Designing a nanobody against a Thermocladium SCP2 protein

How does a binder cover a greasy patch ringed by polar groups? On this SCP2 domain-containing protein from Thermocladium, phenylalanine, methionine, isoleucine and proline side chains lie among lysines, aspartates and asparagines. A partner must shield the first group from water without stranding the second.

Target sequence: MSSEDPIQLLSNLIDANKQKIAEKMKNVDKVFQFQGSNLEAFYVQIKGGTASVVKGVHSSPNLSISISRDNLIKLIKGELDPISAFFKGQLMITKGNPMEAMDLINLMK

Starting nanobody: DVQLVESGGGSVQAGGSLRLSCAASGRSFSDFFFAWFRQAPGKEREFVVAIFGHGDRKSYADSVKGRFTISVDNAKDTVYLQMNSLKPEDTAVYYCAAKDWDYAVGKLLSYWGLGTQVTVSS

Folding the sequences together gives this model.
Amino acid sequence: MSSEDPIQLLSNLIDANKQKIAEKMKNVDKVFQFQGSNLEAFYVQIKGGTASVVKGVHSSPNLSISISRDNLIKLIKGELDPISAFFKGQLMITKGNPMEAMDLINLMK
Amino acid sequence: DVQLVESGGGSVQAGGSLRLSCAASGRSFSDFFFAWFRQAPGKEREFVVAIFGHGDRKSYADSVKGRFTISVDNAKDTVYLQMNSLKPEDTAVYYCAAKDWDYAVGKLLSYWGLGTQVTVSS
């Protein structure tokens, strides 16, 4: 198991993109749930031009994503393309329309 | 009852070009995610390029970036792969893949084609 913490990595990515999120995502109101192998459940909430990472399971996420801890770390670091992972089954959408993920993909760029 | 049909494969000399097509038949798709994968003999199938959002977003593998271009004709449910500056290492069977979110069923449906051979000679 990697010593890197994907929740911390994602929080760092959000902080690094804080201004872009405020400018580009101010009208976004979505919750993205993450779960998977060796992965503590957490969700990302994008609302009002801010994004937050919260441990636990949200009661009504817009999109639920199944991904292993290691693959999520690779995604955040840019070592795994999210579209490729989606087609290969390394990232699975378990609830919601995958088109809802566009805001999350834009966040990680 | 849905079929992806690849065409446009063949043999070409290094430095040449080929254009692959992938036509969807059967049913109308709602939201499409299209990709090309390839598989060389004795190797695992690898990602080449994907397009989604009716052409809004594209993602290329590093090995083909700048040489390959994906596009979609939404009216024909057809995806194209323009392959330029071809190299012998591009030799593979090329597979079209699609995922479709079917709003009527609320499910993500997956489709793969049977493949088309591309051979690049030195």

Every structure and outcome here comes from computer prediction, with no experiment behind it. Numbering is sequential along each chain, not by an antibody scheme. Each step alters the parent, the best nanobody so far, and substitutions are dropped unless noted.

Step 1. Binder S59, in CDR2, hydrogen-bonds to target D81 and lies against I83. What does S59->P do? Prediction: Computed binding holds steady. Proline keeps the I83 contact but has no hydroxyl for D81, so that bond appears dispensable here.

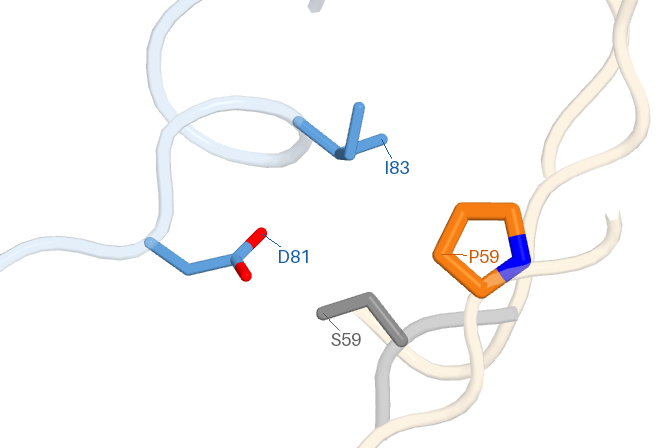
S59->P beside target D81 and I83, with the old side chain gray, the new one orange and target residues blue. Dashes in these pictures mark polar contacts in a single prediction; the text counts only contacts that most of the models share.

Step 2. Binder H54, also in CDR2, has no lasting target contact. What about H54->A? Prediction: Predicted affinity is essentially unchanged. Alanine makes no contact either, suggesting that this position contributes little.

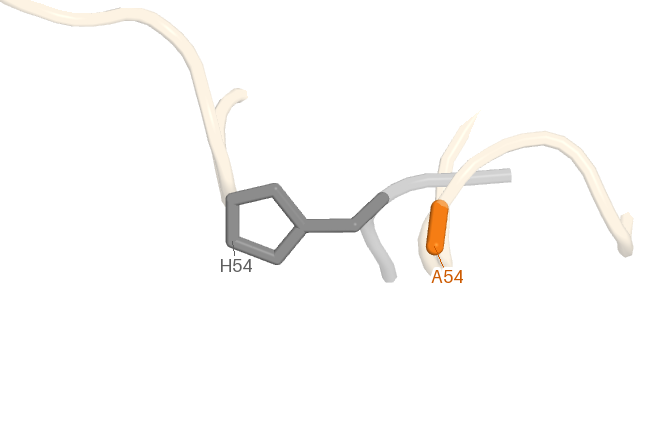
H54->A, with no target residue close enough to draw.

Step 3. In CDR3, binder W101 rests on target G96, N97 and P98, and binder L108 on target F86 and P98. How do W101->Y and L108->V fare together with H54->A? Prediction: The variant outperforms in silico and becomes the parent. Both smaller CDR3 residues keep their partners, though binder D31 leaves target M99. They may fit more comfortably, but neither is tested alone.

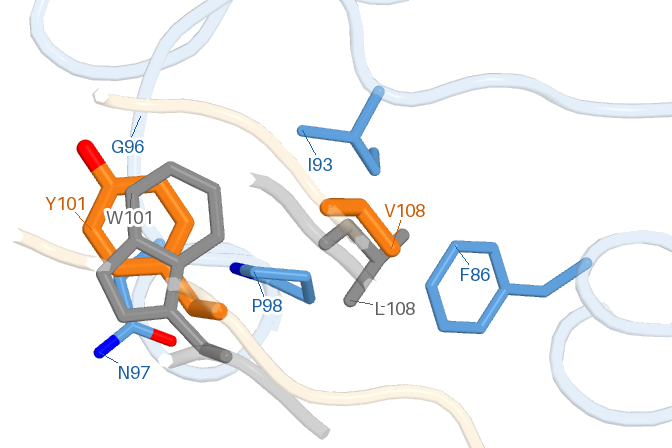
W101->Y and L108->V near target F86, I93, G96, N97 and P98.

Step 4. Binder F33, in CDR1, covers target F86, F87, P98 and M99. Binder F52 meets target I83, M99 and M102, while D31 has no steady partner. What follows from D31->W, F33->Q and F52->Y? Prediction: Computed binding goes down. Tyrosine hydrogen-bonds to the target's P98 backbone and tryptophan finds no partner, while glutamine retains only F86 and F87. A polar amide probably suits this greasy surface poorly, although any of the three could be responsible.

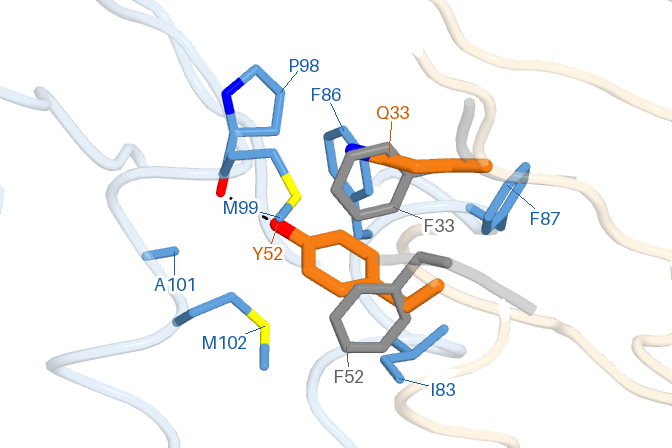
F52->Y and F33->Q among target I83, F86, F87, P98, M99 and M102.

Step 5. Binder Y101 spans target G96, N97 and P98. What is the effect of Y101->V? Prediction: This is expected to be a weaker binder. Valine reaches only P98, and binder F52 and V108 lose contacts too. The target's loop seems to need a broad ring across it.

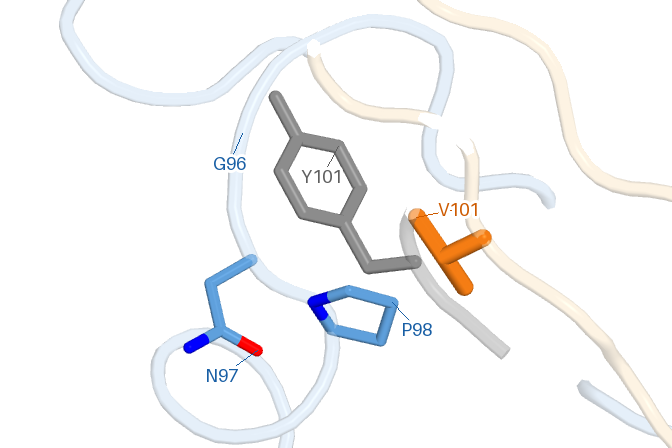
Y101->V beside target G96, N97 and P98.

Step 6. Binder A35 sits against target F87, G53 grazes target M99, and V108 contacts target F86 and P98. What happens with A35->G, G53->D and V108->Q? Prediction: Predicted affinity is lower. Glycine scarcely reaches F87, aspartate has no partner, and glutamine moves to target M92 and hydrogen-bonds to the I93 backbone. That bond may not repay the nonpolar contacts lost across the set.

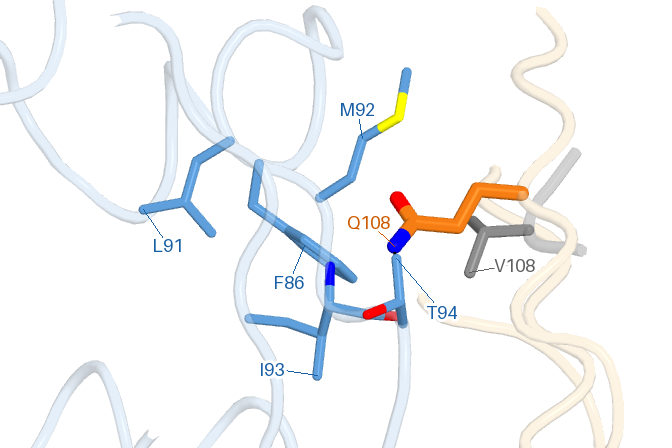
V108->Q near target F86, M92 and I93, with the old binder laid onto the new pose.

Step 7. Binder A35, at the end of CDR1, presents a methyl group to target F87. What does A35->R do? Prediction: Computed binding drops sharply, and no reliable complex emerges. A long, charged side chain probably cannot fit against that ring.

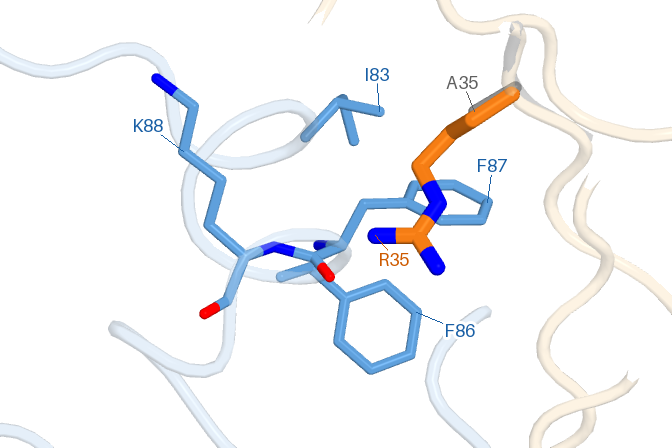
A35->R near target F86, F87 and K88, with the variant laid onto the earlier design's pose.

Step 8. How does A35->K fare at the same contact with target F87? Prediction: It also underperforms badly in silico, with no trustworthy placement. Lysine shares arginine's length and charge, and either property could be the obstacle.

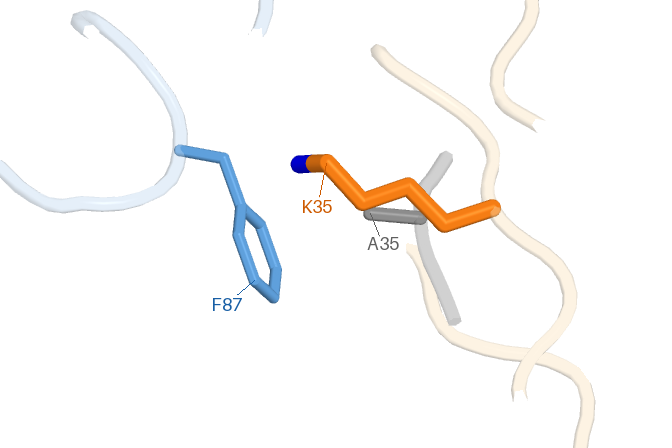
A35->K beside target F87.

Step 9. Binder F52, in CDR2, lies on target I83, M99 and M102. What comes of F52->A? Prediction: Predicted affinity is higher, and this becomes the parent. Alanine only brushes I83, but binder F33 now reaches target M102 and binder R57 forms a salt bridge with target D103. Removing the ring may let its neighbors settle better.

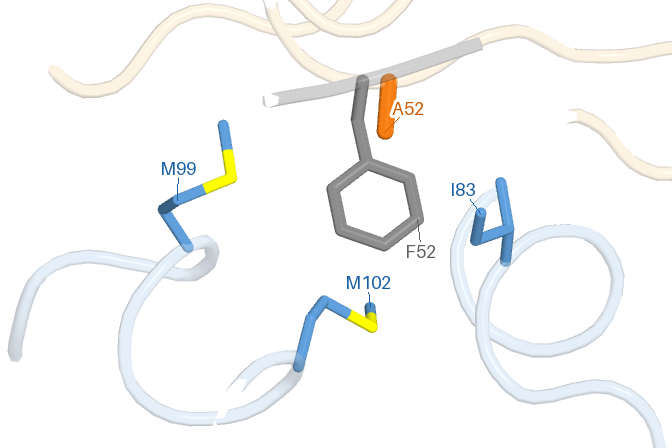
F52->A near target I83, M99 and M102.

Step 10. Binder G106, in CDR3, has no steady target partner. What about G106->D? Prediction: A much weaker binder is expected. Aspartate finds no partner either, while binder A50 gains contact with target I83. These contacts do not explain the loss.

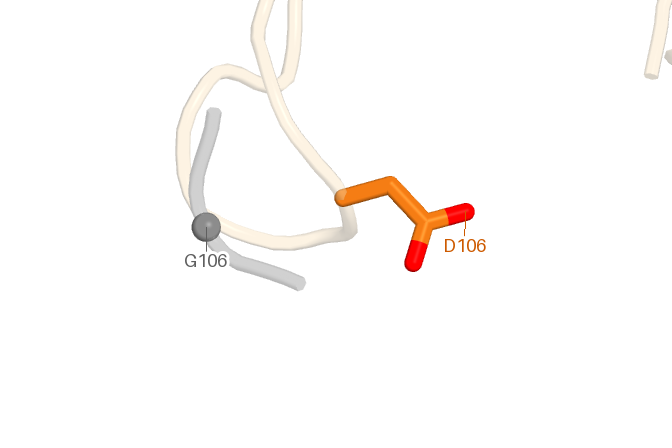
G106->D, with the old binder laid onto the new pose and no target residue close enough to draw.

Step 11. Binder R57 pairs with target D103, A98 grazes target F87, K99 lies along target F86 and F87, and Y101 covers target G96 to P98. How do R57->H, A98->I, K99->L and Y101->F fare? Prediction: Computed binding falls steeply. The CDR3 replacements keep their contacts, but histidine trades the salt bridge for contact with target M102, and binder F47 and A50 lose target K88 and F87, respectively. The missing charge pair is one plausible cause.

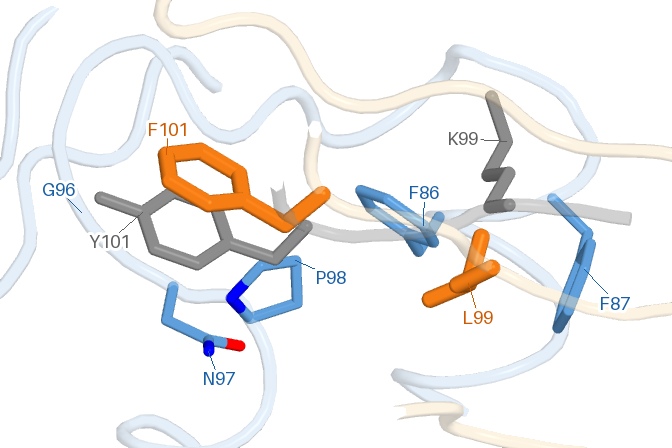
Y101->F and K99->L near target F86, F87, G96, N97 and P98.

Step 12. Binder F33 covers target F86, F87, P98, M99 and M102. Binder A50 touches target F87, G53 skims target M99, and Y101 covers target G96 to P98. What do F33->M, A50->M, G53->A and Y101->W do? Prediction: Predicted affinity is far lower. Binder M33 misses target M102, M50 shifts to target I83, A53 has no partner and W101 misses target N97. The new side chains stay largely nonpolar, so shape probably matters as well.

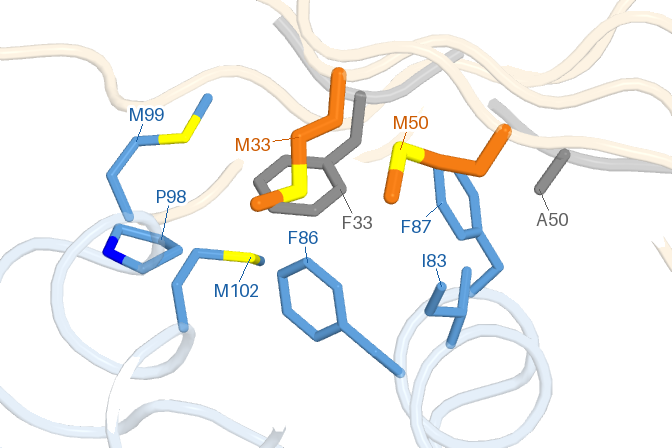
F33->M and A50->M among target I83, F86, F87, P98, M99 and M102.

Step 13. Binder S59 hydrogen-bonds to target D81. What follows from S59->M? Prediction: The variant underperforms severely in silico. Methionine lies against target I83 instead, and binder F47 and A50 again lose their K88 and F87 contacts. Since proline gave up the same bond harmlessly in an earlier parent, methionine's length is the likelier problem.

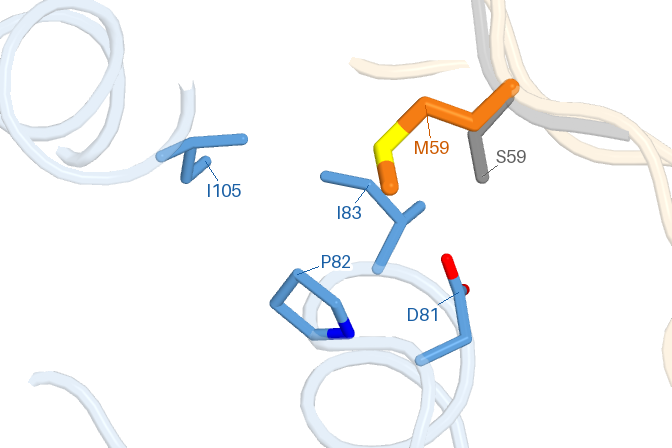
S59->M near target D81, P82 and I83, with the old binder laid onto the new pose.

Step 14. Binder S28, F29 and F32 in CDR1, and G106 in CDR3, all lack steady target contacts. What happens with S28->I, F29->P, F32->S and G106->D? Prediction: Computed binding goes up, and all four are kept. Binder D106 now forms a salt bridge with target K95 and a hydrogen bond to the G96 backbone. Alone, this aspartate fared badly, so the CDR1 substitutions, still without contacts, may reshape the loops to let it reach.

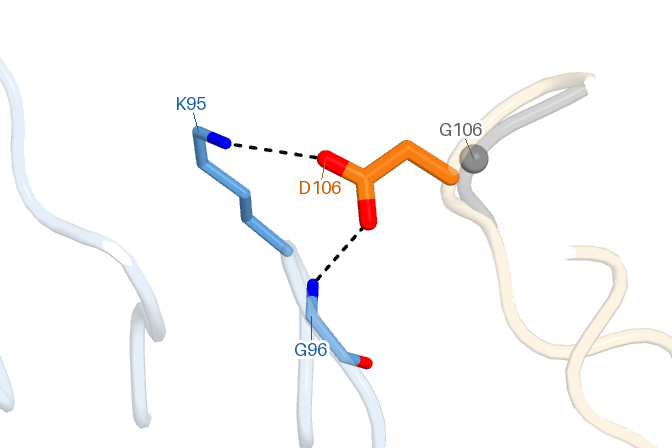
G106->D beside target K95 and G96.

Step 15. Binder F33 spans target F86, F87, P98, M99 and M102, while binder F34 and G53 graze target F87 and M99, respectively. What about F33->L, F34->I and G53->R? Prediction: This is expected to be a far weaker binder. Leucine misses P98 and M102, isoleucine still grazes F87, arginine finds no partner, and the salt bridge to target K95 disappears. Reduced coverage at binder position 33 may contribute.

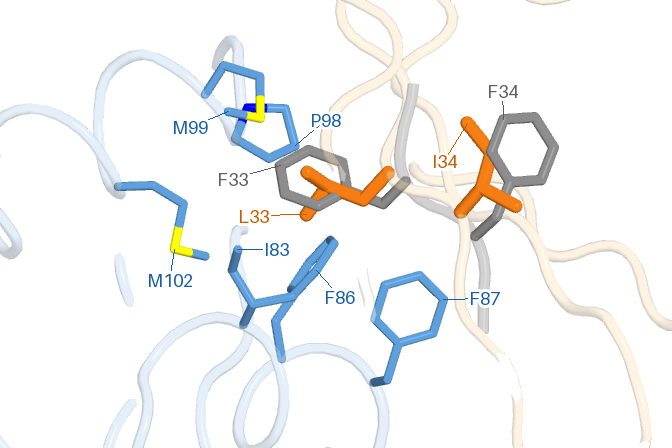
F33->L and F34->I near target F86, F87, P98, M99 and M102.

Step 16. Binder V105, in CDR3, makes no lasting target contact. What does V105->T do? Prediction: It performs about as well as the parent in silico. Threonine, similar in shape, also has no partner, and new contacts from binder R57 to target I83 and M102 bring no evident gain.

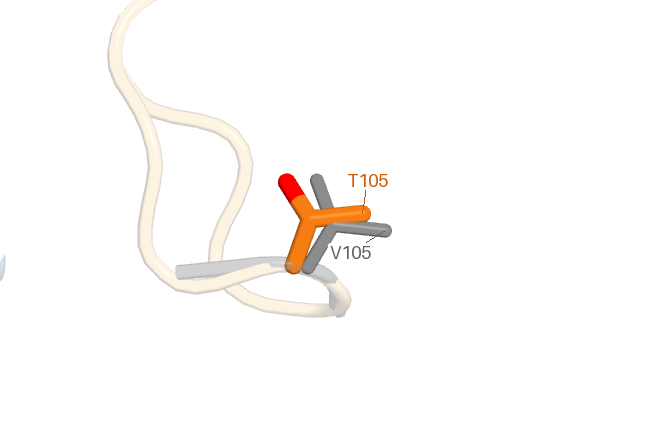
V105->T, with no target residue close enough to draw.

Step 17. Binder D100, in CDR3, has no steady partner on the target. How does D100->I fare? Prediction: Predicted affinity is higher, and the substitution stays. Isoleucine makes no steady contact, though binder A52 gains target M99. The effect is probably indirect, perhaps through loop shape or removal of a charge.

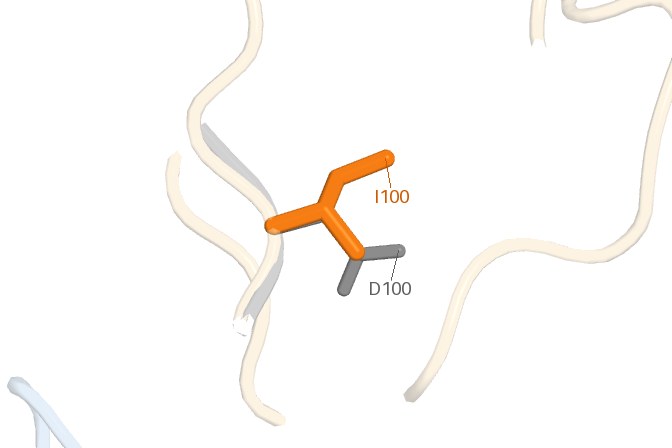
D100->I, with no target residue close enough to draw.

Step 18. Binder D31 hydrogen-bonds to target N97 and touches M99. Binder F33 covers the greasy patch, S59 bonds to target D81, and Y101 spans target G96 to P98. What comes of D31->P, F33->R, S59->N and Y101->I? Prediction: Computed binding plunges, leaving no dependable pose. Two contacting rings vanish and a charge enters the nonpolar center, either of which could be costly.

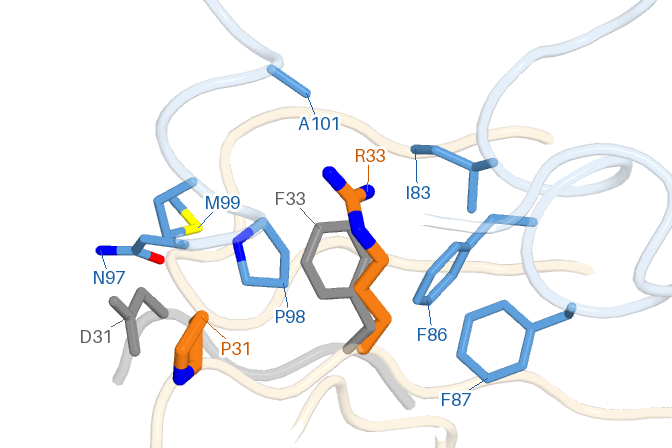
F33->R and D31->P near target F86, F87, N97, P98 and M99.

The best design is that of step 17, which also carries the substitutions from steps 3, 9 and 14. Its interface is confidently modelled, and its predicted affinity is far higher than the starting nanobody's.

Final nanobody: DVQLVESGGGSVQAGGSLRLSCAASGRIPSDSFFAWFRQAPGKEREFVVAIAGAGDRKSYADSVKGRFTISVDNAKDTVYLQMNSLKPEDTAVYYCAAKIYDYAVDKVLSYWGLGTQVTVSS

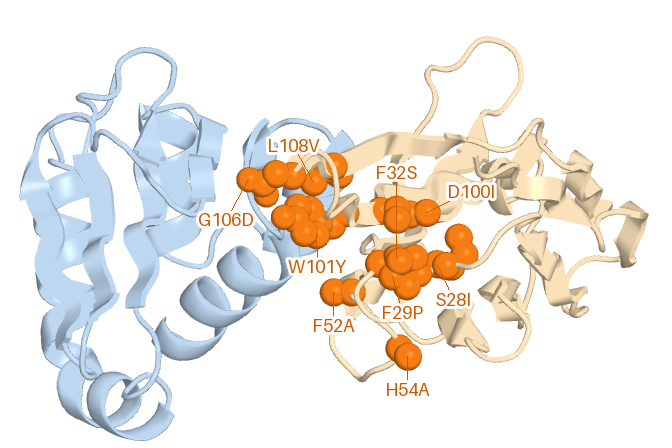
The final complex, with the target pale blue, the binder pale orange and side chains that differ from the start as orange spheres.

What does this target want? The predictions favor close nonpolar coverage of target F86, F87, P98 and M99. Binder F33 spans all four, supported by A35, F37, A50, A97, K99 and V108, with F47 beside target S84 and K88. They favor an aromatic ring at binder 101 over the target's G96 to P98 stretch, and small residues at binder 35, 52 and 59.

Around the rim, the favored design pairs binder R57 with target D103, S59 with target D81, and D31 and Y103 with target N97. Binder D106 meets target K95, but is favored only alongside the altered CDR1. Isoleucine is preferred to aspartate at binder 100. The predictions argue against long, charged residues at 35, methionine at 59 and valine at 101. Every replacement of F33 also fares worse, although each comes with other substitutions.